User: A tryptophan on a helix is the most distinctive residue of this site on DNA-directed RNA polymerase subunit Rpo11, from a Candidatus Aenigmatarchaeota archaeon. The binder is a nanobody, numbered sequentially rather than by an antibody scheme.

The target sequence is: MNVKVLEDKKEKLLLEFEDETETITNLLATQIWNEKGEAAAVRDHPFIENPKLVVIGRNPKRLLTKASTALEEQCDEFKEKFRRALEK

The starting nanobody is: QVQLVETGGGSVQAGDSLTLSCAASERTDRLLYMGWYRQVPGKEREPVAALNVGVGILNYADSVEGRFTISRDNAKNTMYLRMSSLKPEDTAVYYCAAIYEEGEYDYWRYWGQGTQVTVSS

Modelled complex:
Amino acid sequence: MNVKVLEDKKEKLLLEFEDETETITNLLATQIWNEKGEAAAVRDHPFIENPKLVVIGRNPKRLLTKASTALEEQCDEFKEKFRRALEK
Amino acid sequence: QVQLVETGGGSVQAGDSLTLSCAASERTDRLLYMGWYRQVPGKEREPVAALNVGVGILNYADSVEGRFTISRDNAKNTMYLRMSSLKPEDTAVYYCAAIYEEGEYDYWRYWGQGTQVTVSS
């Protein structure tokens, strides 16, 4: 996964994700919503263009960081629950 | 430039239903995101429901999940918030917001002016 910054403004961040599907942008957009932020997942031409994420708000980098951390915590929770299920 | 107009607010009793509408004044730009927010005086505006249009993802605040439904009429460029089983805690000014693509890499967020919803016990 390679991340390109297409726009970096005070209240707008636009990212492009190389070598990825819409899955990463959809996950991040949903998680930014959970962090009370606003984001749109964009993929204009699915066979030609990479997925993009626009984050809009007062501090979009902080929102993205919080969202990424929350996703990491969700993965940790899954691993623990899965491990416990195997022990039964 | 897009202008958003909310309608459908009003005063109702607890347990009633109410449907809010958010209509955009222009259709020429591509809509990427629509959301509903609410604000009680003295508090921060909080998210209620959202639709990530391009990918079809729906999000709801925990406090309204199962009671509120966001939907869209693609032909009319109008978003709706159907609110059922209303509670006094749902009393707020409700705002719609949208993110449009107005040109290549030209994304803008617009807010409506708000509509009051009052729920009496």

How do they fit together?

Expert: That tryptophan, target W33, meets the binder's P47, A50 and N59. The binder's CDR3 lies across target strands bearing L14, V42, V54 and I56, while binder R30 and R109 form salt bridges with target D44 and E38, respectively. All structures here, and all verdicts on whether binding rises, falls or holds, come from computation rather than measurement. Each candidate is built on and compared with the incumbent, the best design so far.

User: What happens with Y105F and R109I, both in CDR3?

Expert: The pair is expected to reduce affinity. F105 keeps target L6 and L14 but loses K52. I109 still touches target E38 and I56 without the salt bridge, and binder Y33 and Y37 also lose hold of E38. That wider loosening may matter, but neither mutation can be singled out. The starting design remains the incumbent.

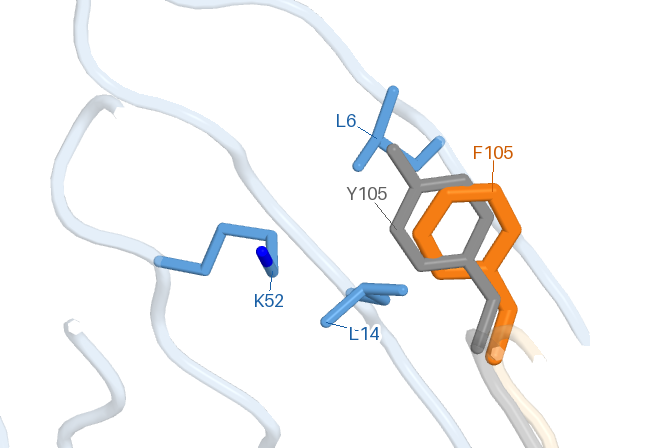
Y105F is shown by target L6, L14 and K52, with the old side chain gray, the new one orange and target residues blue. In every panel, a dashed line is a polar contact in that particular model; the description keeps to bonds found in a majority of the models.

User: How about I57T in CDR2 with Y105L?

Expert: Predicted binding is about the same, so neither is kept. Threonine adds a hydrogen bond to the existing contact with target N26, while leucine retains target L14 and K52 but gives up L6. Binder N52 also loses its hydrogen bond to the target A39 backbone, so gains and losses may cancel.

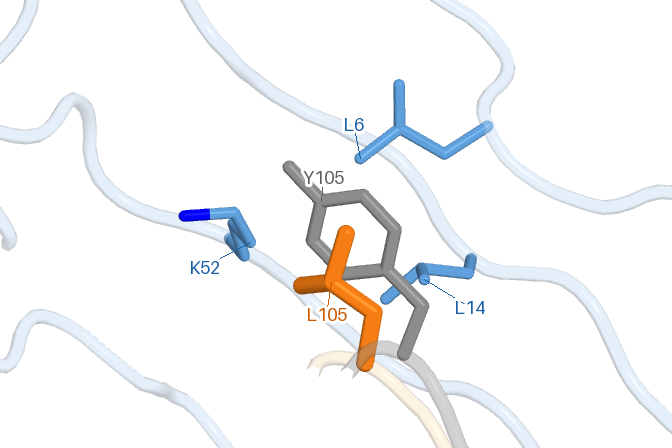
Y105L is shown with target L6, L14 and K52.

User: And N59F in CDR2 with Y105N?

Expert: This candidate is a poorer predicted binder and is dropped. Originally, N59 touches target W33, and Y105 touches target L6, L14 and K52. The mutant cannot be placed reliably, so its contacts offer no explanation.

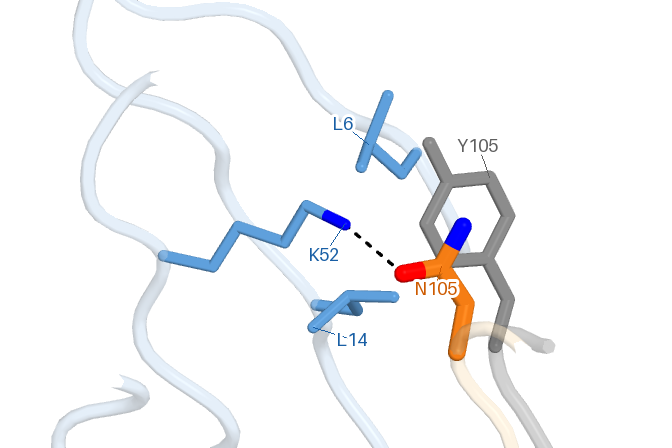
Y105N appears beside target L6, L14 and K52.

User: What about Y33H in CDR1 with N59D?

Expert: It comes out far behind in the prediction and is discarded. Binder Y33 rests against target E38 and N59 against target W33 in the incumbent, but the candidate's placement is uncertain. A shorter ring or a new negative charge could each be responsible.

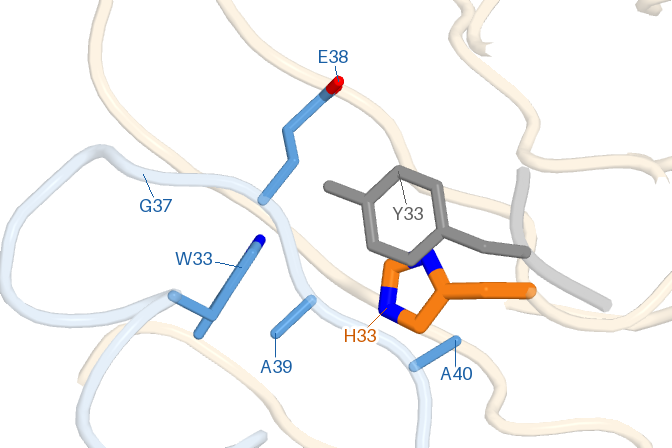
Y33H is shown among target W33, G37, E38, A39 and A40.

User: What does E101V in CDR3 do alone?

Expert: It is predicted to bind more weakly, and E101 stays. The glutamate lies near target D44, so removing a like charge might seem helpful. Yet the valine version has no dependable binding position, and the contacts cannot say why. Perhaps this loop position prefers a polar side chain.

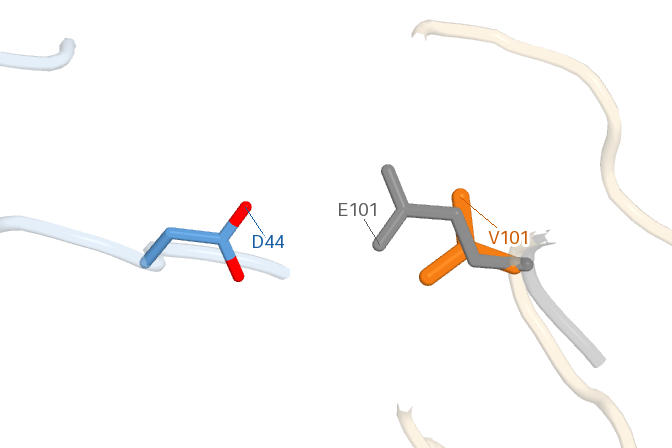
E101V is shown near target D44.

User: What of V55S and N59Q, both in CDR2?

Expert: Together they are expected to enhance affinity, and this candidate becomes the incumbent. V55 lies against target N26 and A41, whereas serine only brushes N26. Q59 keeps the contact with target W33, adds T30, and hydrogen-bonds to the T30 backbone and to N34. Binder Y33 gains a hydrogen bond to target W33, and binder I99 reaches target E38 and A39. Glutamine's extra length plausibly brings its amide within reach of the helix, though the serine may share the credit.

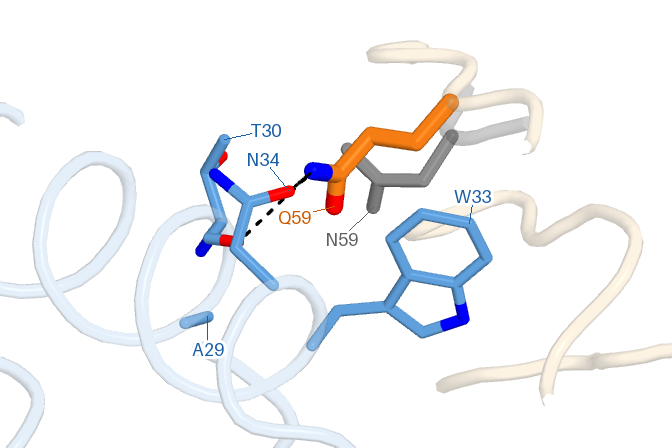
N59Q is shown with target A29, T30, W33 and N34.

User: How does R109L fare on that background?

Expert: It scores above the incumbent and is carried forward. Leucine keeps arginine's contacts with target E38 and I56 but cannot form the salt bridge. Binder Y33 also loses contact with E38, and binder N52 loses its bond to the target A39 backbone. Since this mutation comes alone, the salt bridge appears dispensable here. Exposed charge pairs often contribute little, and leucine may fit better beside the nonpolar I56.

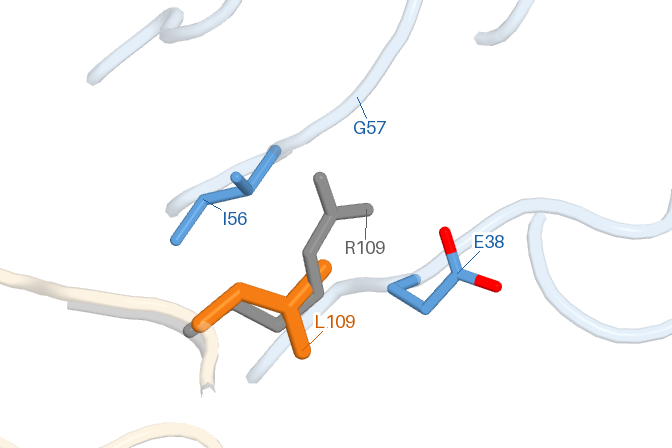
R109L is shown with target E38, I56 and G57.

User: And N52Q in CDR2 with Y105L?

Expert: The candidate is predicted to bind more tightly, and both mutations join the incumbent. N52 by now only grazes the target, whereas the longer Q52 hydrogen-bonds to the backbone of target A39 and A41. L105 keeps target K52 but lets go of L6 and L14, and binder I99 picks up target A40. An amide suits the exposed backbone of a strand, which is a likely reason, although neither mutation is tested alone.

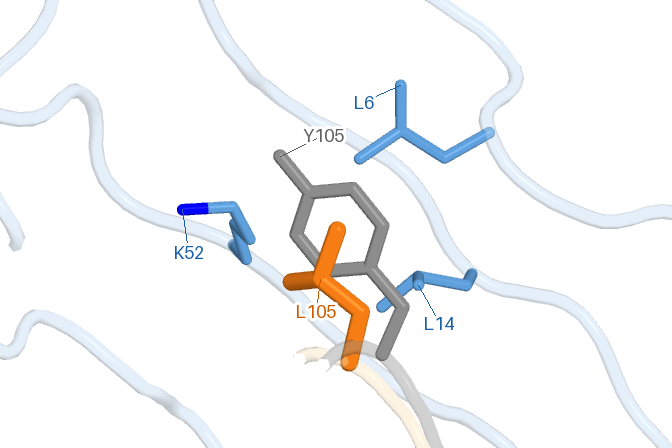
Y105L is drawn alongside target L6, L14 and K52.

User: What follows from A50W and Q59I in CDR2?

Expert: Predicted affinity drops sharply, so both are rejected. W50 touches target A29 and T30 as well as alanine's partner, W33. I59 still meets target T30 and W33 but cannot make glutamine's hydrogen bonds. The bonds from binder Y33 to target W33 and binder Q52 to target A39 also vanish. Extra bulk seems a poor substitute for these polar links.

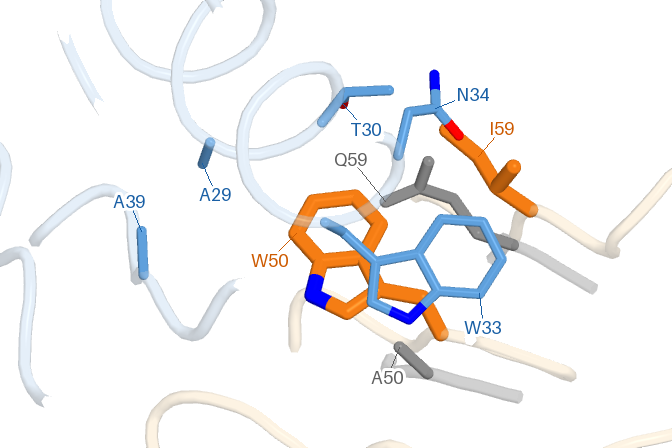
Q59I and A50W are shown with target A29, T30, W33, N34 and A39.

User: Does E104Y in CDR3 change anything?

Expert: It comes out level in the prediction and is not adopted. Neither side chain touches the target consistently, which probably explains why such different residues are interchangeable.

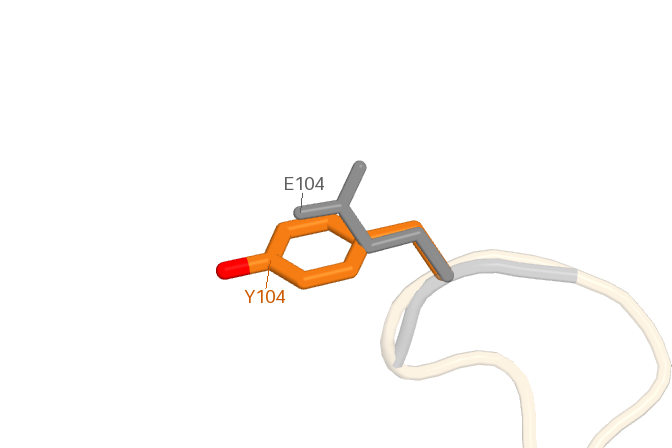
E104Y is shown with no target residue close enough to draw.

User: What if E101Q accompanies E104Y?

Expert: Expected affinity is again essentially unchanged, and the incumbent stands. Q101 removes the like charge near target D44 and only skims that residue. Y104 still has no lasting partner, while binder L105 gains target L6. As E104Y is neutral alone, the apparent repulsion at 101 probably costs little.

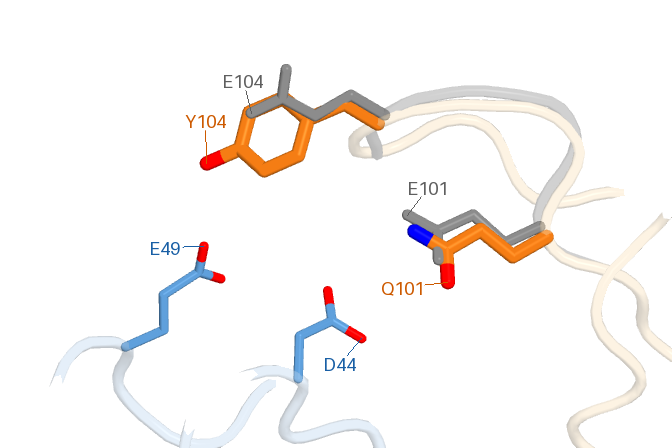
E101Q and E104Y are shown with target D44 and E49.

User: How do Y107F and W108Y in CDR3 compare?

Expert: They roughly tie with the incumbent in the prediction and are left out. Like tyrosine, F107 covers target L14, V42 and V54 and hydrogen-bonds through its backbone to target K12, so the hydroxyl looks unnecessary. Either ring at 108 makes only glancing contact with target K12 and I56.

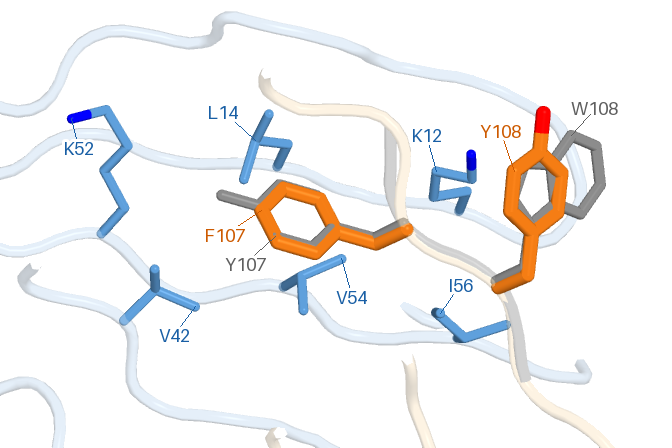
Y107F and W108Y are shown with target K12, L14, V42, K52, V54 and I56.

User: What about Q52N with S55D in CDR2?

Expert: This is a much poorer predicted binder, so Q52 and S55 remain. The shorter asparagine loses the hydrogen bonds to the backbone of target A39 and A41. D55 sits closer against target N26 than serine does and hydrogen-bonds to it, apparently without compensating. Placing a charge at the interface may carry a cost of its own.

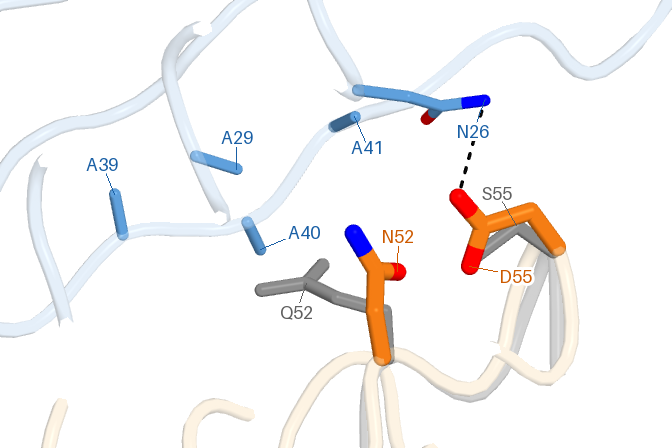
Q52N and S55D are shown with target N26, A29, A39, A40 and A41.

User: And Q59K in CDR2 with L109F in CDR3?

Expert: The pair scores far below the incumbent and is set aside. K59 touches target T30 and W33 but lacks glutamine's bonds to T30 and N34. F109 meets target E38 and I56, as leucine does. Binder Y33 trades its bond to target W33 for contact with E38, which binder W111 loses. The missing hydrogen bonds are a plausible cause, though the larger ring at 109 may contribute.

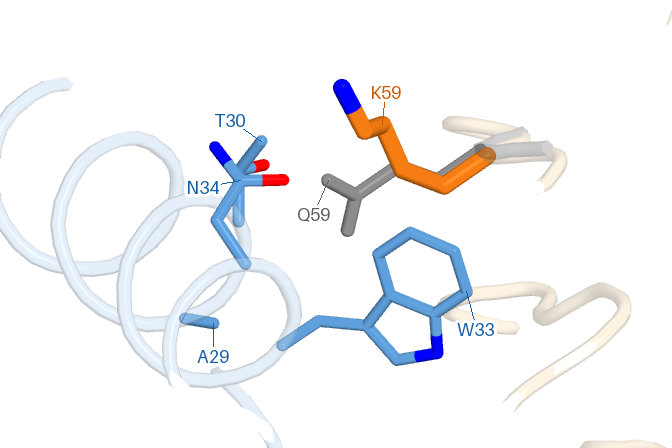
Q59K is shown with target A29, T30, W33 and N34.

User: What happens with A50V and Q59W?

Expert: Binding is predicted to weaken, and the incumbent holds. V50 touches target W33, as alanine does. W59 contacts target W33 and N34 and keeps a hydrogen bond to N34, but loses T30. Binder Q52 gains target N26 and W33, while binder P47 slips off W33 and binder Y33 loses its bond to it. The larger side chains may disturb the fit around the target's tryptophan.

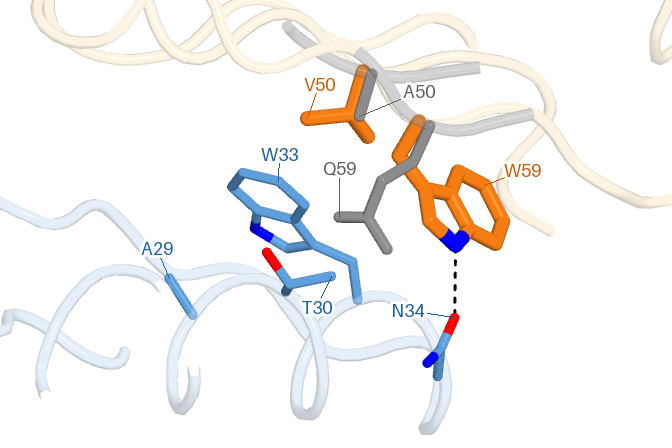
Q59W and A50V are shown with target A29, T30, W33 and N34.

User: How about R30L in CDR1 with E101Y in CDR3?

Expert: That combination comes out behind in the prediction and is not kept. Binder R30's salt bridge with target D44 disappears along with E101's like charge, and neither replacement finds a steady partner. Binder L105 shifts from target K52 to K12. The lost salt bridge may matter, but so may the change at 101, where valine is also unfavorable.

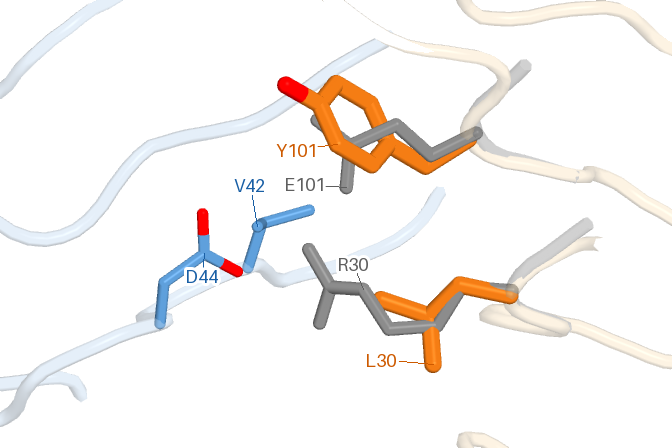
R30L and E101Y are shown with target V42 and D44.

User: Which design is best overall?

Expert: The incumbent, carrying N52Q, V55S, N59Q, Y105L and R109L, is predicted to bind far more tightly than the start, with a confidently modelled interface.

Its sequence is: QVQLVETGGGSVQAGDSLTLSCAASERTDRLLYMGWYRQVPGKEREPVAALQVGSGILQYADSVEGRFTISRDNAKNTMYLRMSSLKPEDTAVYYCAAIYEEGELDYWLYWGQGTQVTVSS

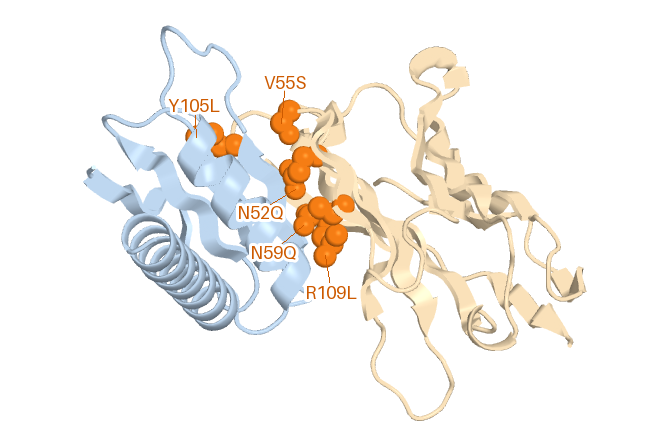
The final complex shows the target in pale blue, the binder in pale orange and side chains that differ from the start as orange spheres.

User: What does this target want from a binder?

Expert: The predictions favor glutamine at binder 59, bonding to the helix at target T30 and N34, and glutamine at binder 52, reaching the backbone of target A39 and A41. Around target W33, they favor keeping binder Y33, P47 and a small A50, with serine at 55 nearby.

On the target's strands, they favor tyrosine or phenylalanine at binder 107 over L14, V42 and V54, and leucine at 109 beside I56. Binder I99 and Y37 help cover target E38, and leucine suffices at 105. Near target D44, the safer choice is binder R30 with glutamate or glutamine at 101, while 104 looks tolerant.

They disfavor valine at 101 and, on evidence from paired mutations only, bulk at 50, aspartate at 55, a shorter side chain at 52, and aromatic, charged or nonpolar replacements at 59.